# Mutating a minibinder against an HNH Cas9-type domain

The binder covers an exposed strand, a neighboring hydrophobic patch and a basic loop on the target, an HNH Cas9-type domain-containing protein from Bacillota. The 84-residue minibinder pairs its second strand with the target's strand and lays its second helix across the patch.

Target sequence: MNIPNSEKIYIYERENKRCFYCGKNLKYRQITLDHYIPKSKGGTKEVFNLVLSCRKCNKLKGNRIPRDYEKRIISLFQQAFGDGMIKSEKLIIPREDLEEQILYIDRIEYIEPNFVFQSKYMRFYIKNNTIERIILLGRKYED

Starting binder: MMTDEELLKEAQRLKREYREAVAESGESDSDDDGGVKIAEKSEYDDDGKENYYPEVEFTGDSNDDFLSDFFSSVLKLIKEYDEQ

The predicted pose of the binder on its target:
């Protein structure tokens, strides 16, 4: 998998140098990045869909979508945004105005062809670790 | 209490104010520059009734104080509509 070294380092440090699944300590030279939602299931190589994995856990996971995937991916996206790994320069909206609304994200609307996250009032369209498009939803929201 | 039609009308009014502020600053605005679009959308509810609502799309890549004020105003408007 070909991603920038800065993204590899970010993920390694985000996971505290441990396998995402079993907690085993991994050396940087030995890391494997696993698609949390597999590529075969439409998962992209966004930092919030890549986790640090040991070889054993990677084989055991195979190409399955984890049961708690939605909550985990949302959490990883929110963390990546707060860590500055999600770009928003393609938007005309200041990052600080987005930060609060990103914390309210509660679902993944789409995974394929790209991740689309939804909060109470907004949809966030993601491509290449970038929020490329936002829609404000002028309708009643049900929790 | 604000209706769906009033919400759309107010969002369109806020967009006009934004465009006027940009024009007064000496910069021309174009609807096709990918900055802001307001669309009326519909969806069917569980009873099969078609409901109309505004969507406000932001796709520009410049940081503009006028547009930031517009975004904040529209978000506030939607929150008030939802909370009524």
């Amino acid at each position: 998998m070909n991603i920038p070294n800065s993204e590899k380092i970010y993920i390694y440090e985000r996971e505290n140098k441990r396998c995402f699944y079993c907690g085993k300590n991994l050396k940087y030279r030995q890391i494997t990045l696993d698609h949390y939602i597999p590529k075969s299931k439409g998962g992209t190589k966004e930092v919030f869909n890549l986790v640090l994995s040991c070889r054993k856990c990677n084989k055991l996971k195979g190409n399955r979508i984890p049961r708690d995937y939605e909550k985990r991916i949302i959490s990883l996206f929110q963390q990546a945004f707060g860590d500055g790994m999600i770009k928003s320069e393609k938007l005309i909206i200041p990052r600080e105005d987005l930060e609060e609304q990103i914390l309210y994200i509660d679902r993944i609307e789409y995974i394929e062809p790209n991740f689309v996250f939804q909060s109470k009032y907004m949809r966030f369209y993601i491509k290449n670790n970038t929020i490329e498009r936002i829609i404000l939803l002028g309708r009643k929201y049900e929790d | 209490m604000m209706t769906d039609e009033e919400l759309l009308k107010e969002a369109q009014r806020l967009k006009r104010e934004y465009r006027e502020a940009v024009a007064e600053s000496g910069e021309s605005d174009s609807d096709d520059d990918g900055g802001v679009k307001i669309a009326e959308k519909s969806e069917y509810d569980d009873d099969g009734k078609e409901n109309y609502y505004p969507e406000v799309e932001f796709t520009g890549d410049s940081n503009d104080d006028f547009l930031s004020d517009f975004f904040s105003s529209v978000l506030k408007l939607i929150k008030e509509y939802d909370e009524q």

All structures and binding effects described here come from prediction, not measurement. Each trial mutates the baseline, the best binder so far, and mutations carry forward only when the variant improves on it.

## Trial 1

Proline 54 to alanine comes with glutamine 84 to tyrosine. Pro54 rests against target Gly138 and shares a backbone hydrogen bond with it, while terminal Gln84 grazes target Lys140. Incorporating both is predicted to reduce affinity sharply. No reliable complex emerges. Proline may shape the strand for pairing, but neither mutation is tested alone.

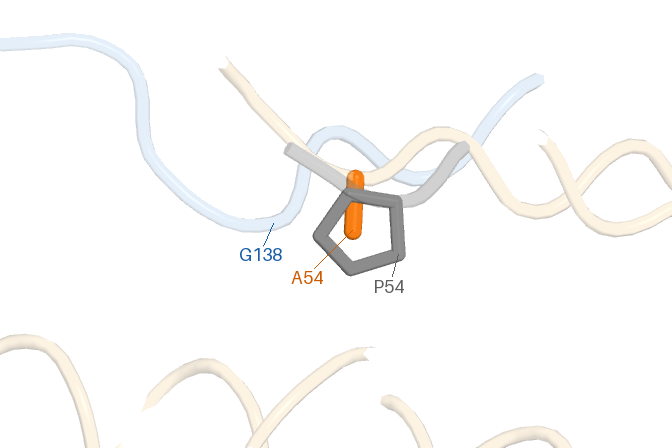
Proline 54 to alanine beside target Gly138, with the old side chain gray, the new one orange and target residues blue. In every panel, a dashed line is a polar contact in that particular model; the text counts only contacts that most of the models share.

## Trial 2

Leucine 7 to phenylalanine alters a first-helix residue lying against target Gly138. Should the binder carry it, its predicted affinity falls. The binder's placement becomes uncertain, perhaps because a rigid ring fits poorly so near the target's backbone.

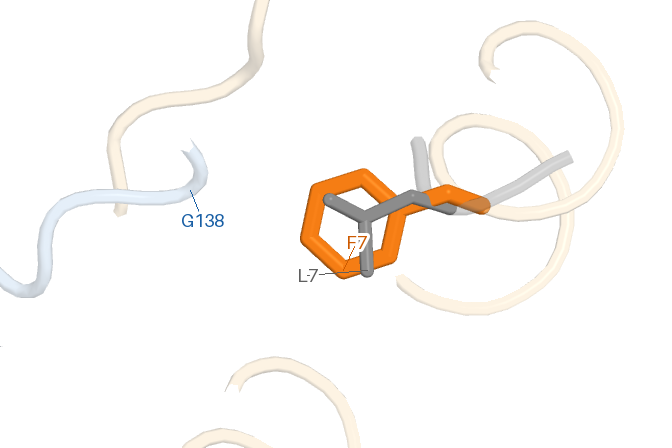
Leucine 7 to phenylalanine beside target Gly138.

## Trial 3

Leucine 67 to methionine changes a second-helix contact with target Ile92. This variant roughly matches the baseline in predicted binding. Met67 touches the same residue, suggesting that either hydrophobic chain serves. The baseline keeps leucine.

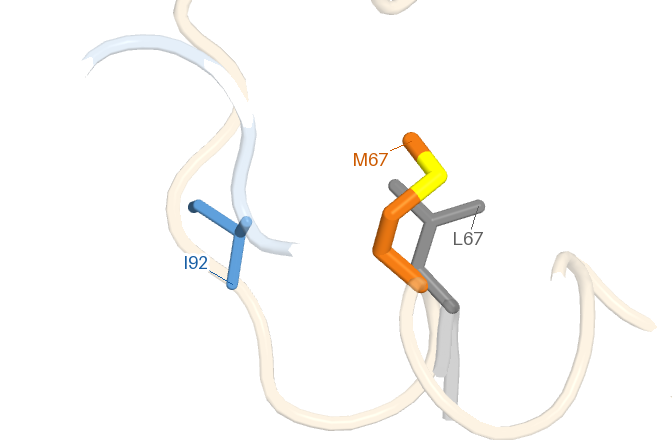
Leucine 67 to methionine beside target Ile92.

## Trial 4

Phenylalanine 58 to tyrosine adds a hydroxyl on the second strand. Phe58 nestles against target Ile93 and Leu136, and its backbone hydrogen-bonds to that of target Ile134. The variant is modelled to associate far less readily than the baseline. It finds no dependable bound arrangement, possibly because the hydroxyl lacks a partner among these nonpolar side chains.

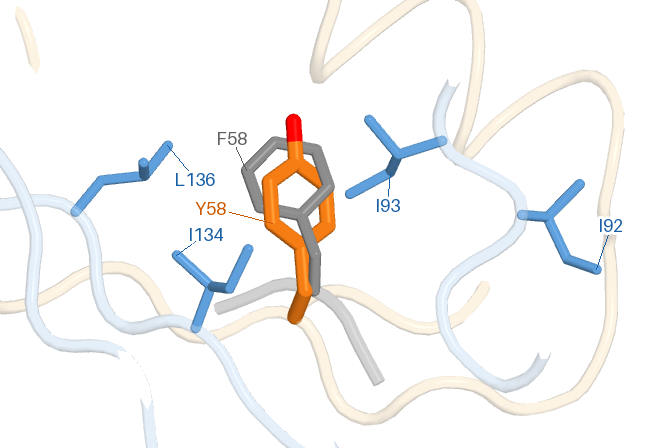
Phenylalanine 58 to tyrosine among target Ile92, Ile93, Ile134 and Leu136.

## Trial 5

Tyrosine 53 to tryptophan joins glutamate 83 to leucine and glutamine 84 to asparagine. Strand residue Tyr53 leans on target Arg139, while the other two only brush target Tyr121 and Lys140, respectively. If the binder takes on all three, its predicted engagement is impaired.

Trp53 shifts to target Lys140, and Leu83 and Asn84 make no lasting contact. Binder Leu75 gains target Leu136, but binder Glu43 loses its salt bridge to target Arg139, and binder Tyr81 its hydrogen bond to target Lys140. The larger ring may disturb the basic loop, though its effect is not isolated.

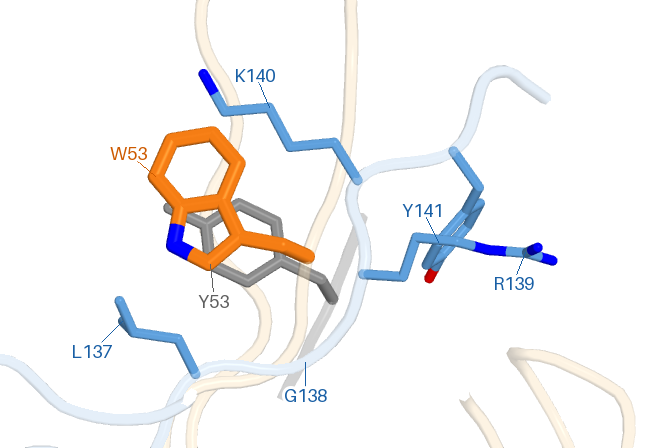
Tyrosine 53 to tryptophan beside target Leu137 through Tyr141.

## Trial 6

Phenylalanine 58 to leucine removes the ring that meets target Ile93 and Leu136. Incorporating it is expected to reduce affinity greatly. The model yields no trustworthy complex, suggesting that hydrophobicity alone is insufficient here and shape matters.

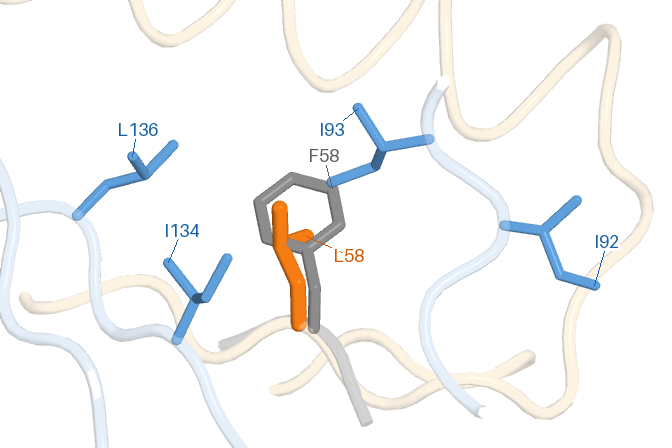
Phenylalanine 58 to leucine among target Ile92, Ile93, Ile134 and Leu136.

## Trial 7

Valine 36 to tyrosine accompanies phenylalanine 71 to tryptophan. Val36, on the first strand, has no stable target contact, while second-helix Phe71 sits against target Ile93, Asp97, Met122 and Leu136. Should the binder carry both, its computed affinity falls steeply. Docking becomes uncertain. Tryptophan may overfill the patch, or Tyr36 may disturb the binder's fold.

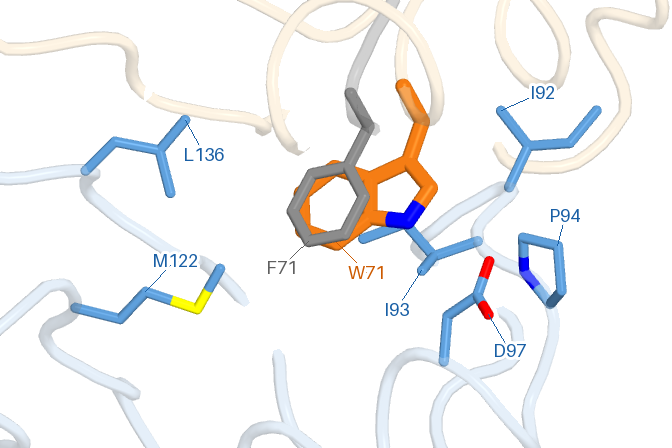
Phenylalanine 71 to tryptophan near target Ile93, Asp97, Met122 and Leu136.

## Trial 8

Valine 56 to alanine and glutamate 57 to glutamine alter the pairing strand. Val56 shares a backbone hydrogen bond with target Leu136, and Glu57 forms a salt bridge with target Arg133 while touching target Ile135. This variant greatly underperforms the baseline in predicted binding. No convincing interface forms. Alanine's weaker strand preference, the lost charge or both could be responsible.

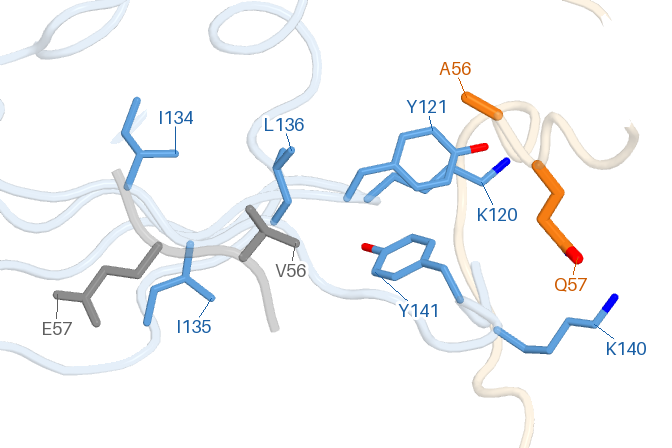
Valine 56 to alanine and glutamate 57 to glutamine, with the designs superimposed, near target Ile134, Ile135 and Leu136.

## Trial 9

Aspartate 61 to serine comes with phenylalanine 71 to arginine. Loop residue Asp61 shares a backbone hydrogen bond with target Lys90, and Phe71 covers the hydrophobic patch. The variant is predicted to associate much less readily than the baseline. Its position is unresolved. Burying arginine's charge is plausibly costly despite nearby target Asp97, though serine may contribute.

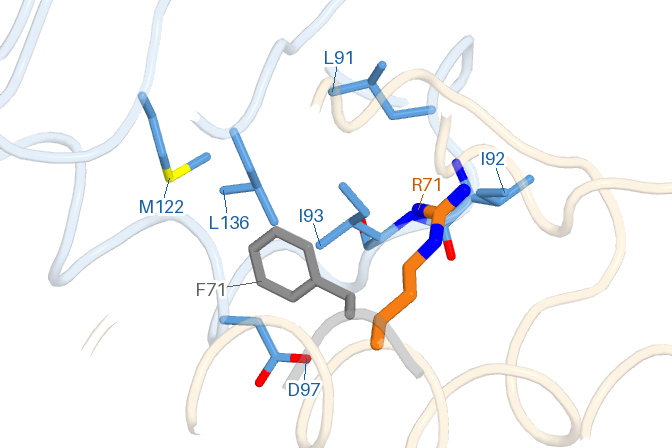
Phenylalanine 71 to arginine, with the designs superimposed, near target Ile93, Asp97, Met122 and Leu136.

## Trial 10

Aspartate 29 to proline accompanies phenylalanine 58 to isoleucine. Loop residue Asp29 has no lasting target contact, while Phe58 meets target Ile93 and Leu136. If the binder takes on both, its predicted engagement is enhanced, and this variant becomes the baseline.

Pro29 also makes no lasting contact. Ile58 keeps the backbone bond to target Ile134 without the ring's packing, while binder Tyr53 and Val56 gain packing against target Gly138 and Leu136, respectively. Isoleucine branches near the backbone and may support the strand better than leucine does, and proline may stiffen its loop. Neither can take sole credit.

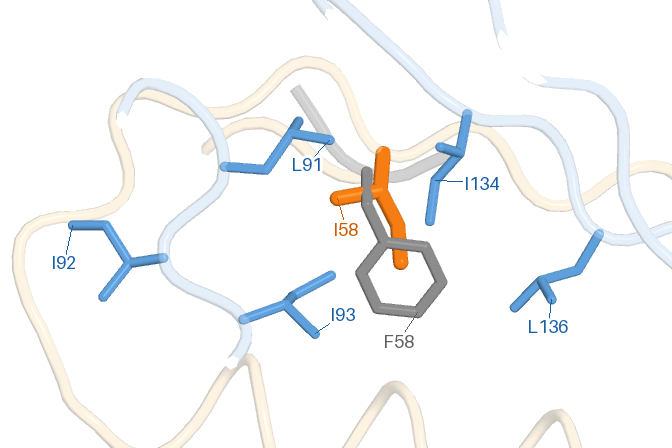
Phenylalanine 58 to isoleucine near target Ile93, Ile134 and Leu136.

## Trial 11

Aspartate 82 to glutamate, glutamate 83 to aspartate and glutamine 84 to glutamate rework the second helix's end. Asp82 forms a salt bridge with target Lys120 and hydrogen bonds with target Tyr121 and the backbone of target Tyr141. The other two skim target Tyr121 and Lys140. Incorporating all three is predicted to reduce affinity sharply.

Glu82 touches target Lys120 and Tyr121 without those polar bonds, Asp83 has no stable contact, and Glu84 still skims target Lys140. Binder Tyr53, Ile78 and Lys79 lose, respectively, a hydrogen bond to target Arg139, packing against target Gly138 and a salt bridge to target Glu100. Glu82 may be too long for its site, though the neighboring mutations could matter.

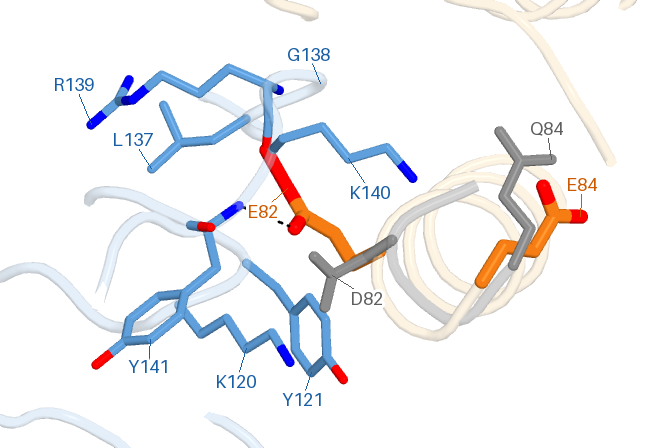
Aspartate 82 to glutamate and glutamine 84 to glutamate near target Lys120, Tyr121, Lys140 and Tyr141.

## Trial 12

Valine 56 to alanine is paired with glutamate 57 to asparagine. Val56 now both hydrogen-bonds to and presses against target Leu136, and Glu57 meets target Arg133 and Ile135. Should the binder carry both, its expected affinity falls a long way. No credible complex results, again perhaps through a weakened strand or a missing salt bridge.

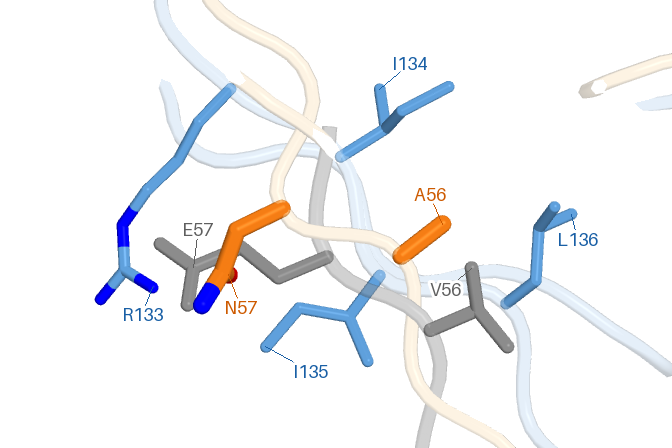
Valine 56 to alanine and glutamate 57 to asparagine, with the designs superimposed, along target Arg133 through Leu136.

## Trial 13

Glutamate 57 to asparagine comes with aspartate 64 to glutamate. Glu57 pairs with target Arg133, while loop residue Asp64 hardly reaches target Ile92. This variant falls far below the baseline in predicted binding. It cannot be placed reliably even with Val56 intact, which points toward a need for Glu57 without excluding an effect of Glu64.

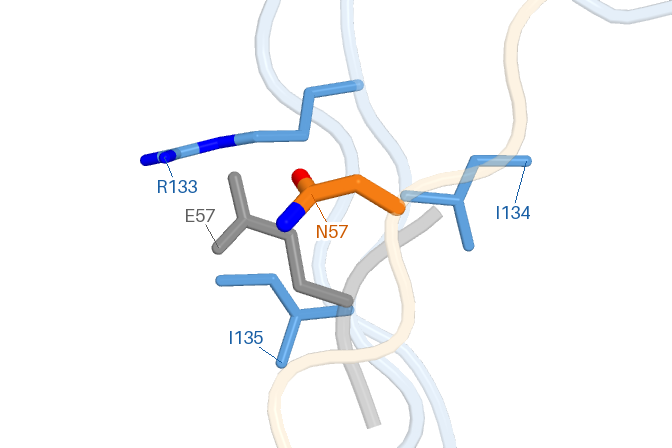
Glutamate 57 to asparagine beside target Arg133, Ile134 and Ile135.

## Trial 14

Phenylalanine 71 to methionine joins aspartate 82 to glutamate. Phe71 covers the hydrophobic patch, and Asp82 bonds to target Lys120, Tyr121 and Tyr141. The variant is modelled to associate less readily than the baseline.

Met71 touches only target Ile92. Glu82 trades its predecessor's polar bonds for a backbone hydrogen bond with target Lys120, and rests against target Tyr121 and Lys140. Hydrophobic contacts rearrange, binder Glu55 loses its salt bridge to target Arg123, and binder Tyr53 its hydrogen bond to target Arg139. The repacking apparently fails to offset these losses, and either mutation could be the cause.

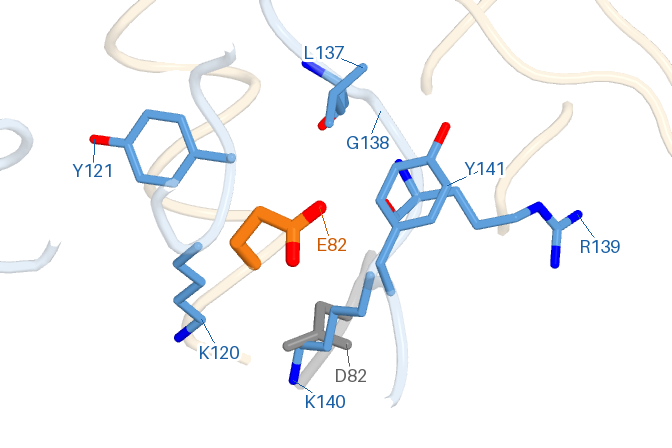
Aspartate 82 to glutamate near target Lys120, Tyr121, Lys140 and Tyr141.

## Trial 15

Valine 56 to leucine enlarges the strand residue paired with target Leu136. If the binder takes it on, its predicted engagement is impaired. Leu56 keeps both the backbone bond and the packing, but binder Ile78 loses contact with target Leu136. The longer side chain may crowd the adjacent helix.

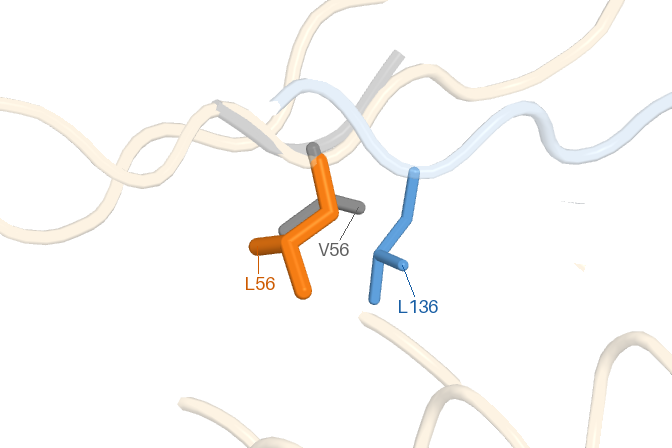
Valine 56 to leucine beside target Leu136.

## Trial 16

Aspartate 61 to glycine strips the side chain from a loop residue that now only grazes target Lys90. Incorporating it is predicted to boost affinity, so it enters the baseline. Gly61 lightly brushes target Lys90, Leu91 and Ile92, and binder Glu57 loses its packing against target Arg133. These contacts do not explain the gain, though glycine might relieve loop strain.

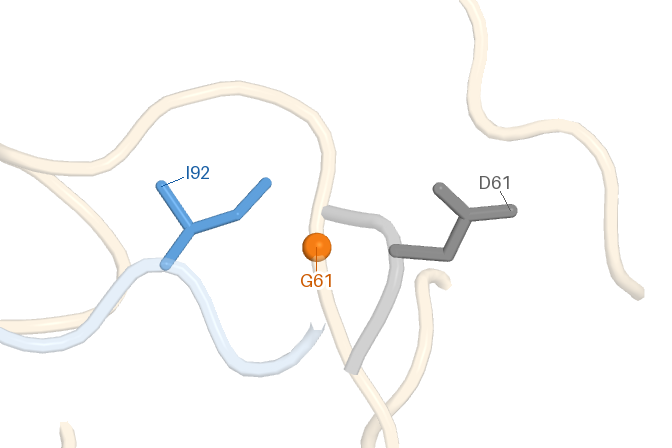
Aspartate 61 to glycine, with the designs superimposed, beside target Ile92.

## Trial 17

Isoleucine 58 to phenylalanine comes with threonine 59 to arginine and leucine 67 to isoleucine. In this baseline, Ile58 lies against target Ile93 and Ile134, loop residue Thr59 against target Arg133, and Leu67 against target Ile92 and Ile93. Should the binder carry all three, its predicted affinity rises, and the mutations are kept.

Phe58 meets target Ile93 and Leu136 and retains the backbone bond. Arg59 still touches target Arg133, and Ile67 touches only target Ile92. Binder Leu75 gains target Leu136, while binder Phe71 loses target Ile134. The ring may fill the patch better in this setting, but the three effects cannot be separated.

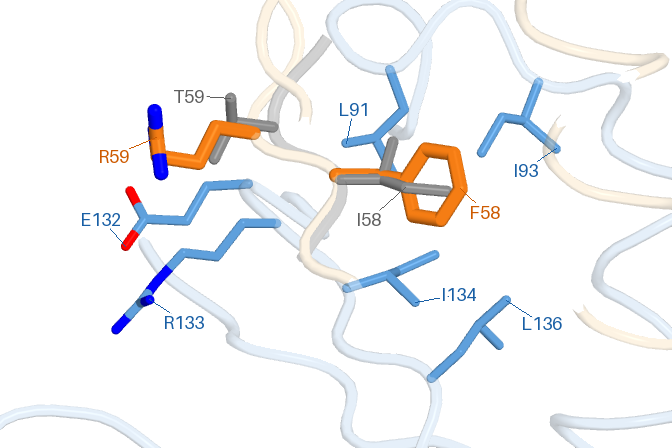
Isoleucine 58 to phenylalanine and threonine 59 to arginine near target Ile93, Arg133, Ile134 and Leu136.

## What the target wants

The best design overall comes from trial 17: MMTDEELLKEAQRLKREYREAVAESGESPSDDDGGVKIAEKSEYDDDGKENYYPEVEFRGGSNDDFISDFFSSVLKLIKEYDEQ

It carries aspartate 29 to proline, threonine 59 to arginine, aspartate 61 to glycine and leucine 67 to isoleucine. Its interface is modelled with confidence, and its predicted binding is far better than the starting binder's.

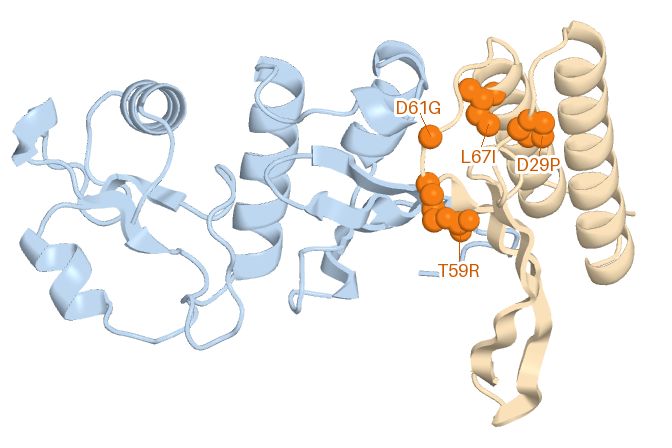
The whole final complex, with the target pale blue, the binder pale orange and side chains that differ from the start as orange spheres.

The predictions favor a binder strand whose Pro54, Val56 and residue 58 pair with the backbone of target Gly138, Leu136 and Ile134. Compact valine suits position 56. Position 58 takes phenylalanine or, in one tested setting, isoleucine, but not leucine or tyrosine. Binder Glu43, Glu55 and Glu57 complement target Arg139, Arg123 and Arg133, with Tyr53 also engaging the target's basic loop.

On the binder's second helix, the predictions favor Phe71 over the hydrophobic patch, aliphatic side chains at 74, 75 and 78 around target Leu136, and short, acidic Asp82 beside target Lys120 and Tyr121. Binder position 67 accepts several hydrophobic residues, and glycine suits loop position 61.

They disfavor added bulk at binder positions 7 and 56. Variants replacing Tyr53, Pro54, Glu57, Phe71 or Asp82 also fare worse in prediction, though always alongside other mutations, so those cautions are less certain.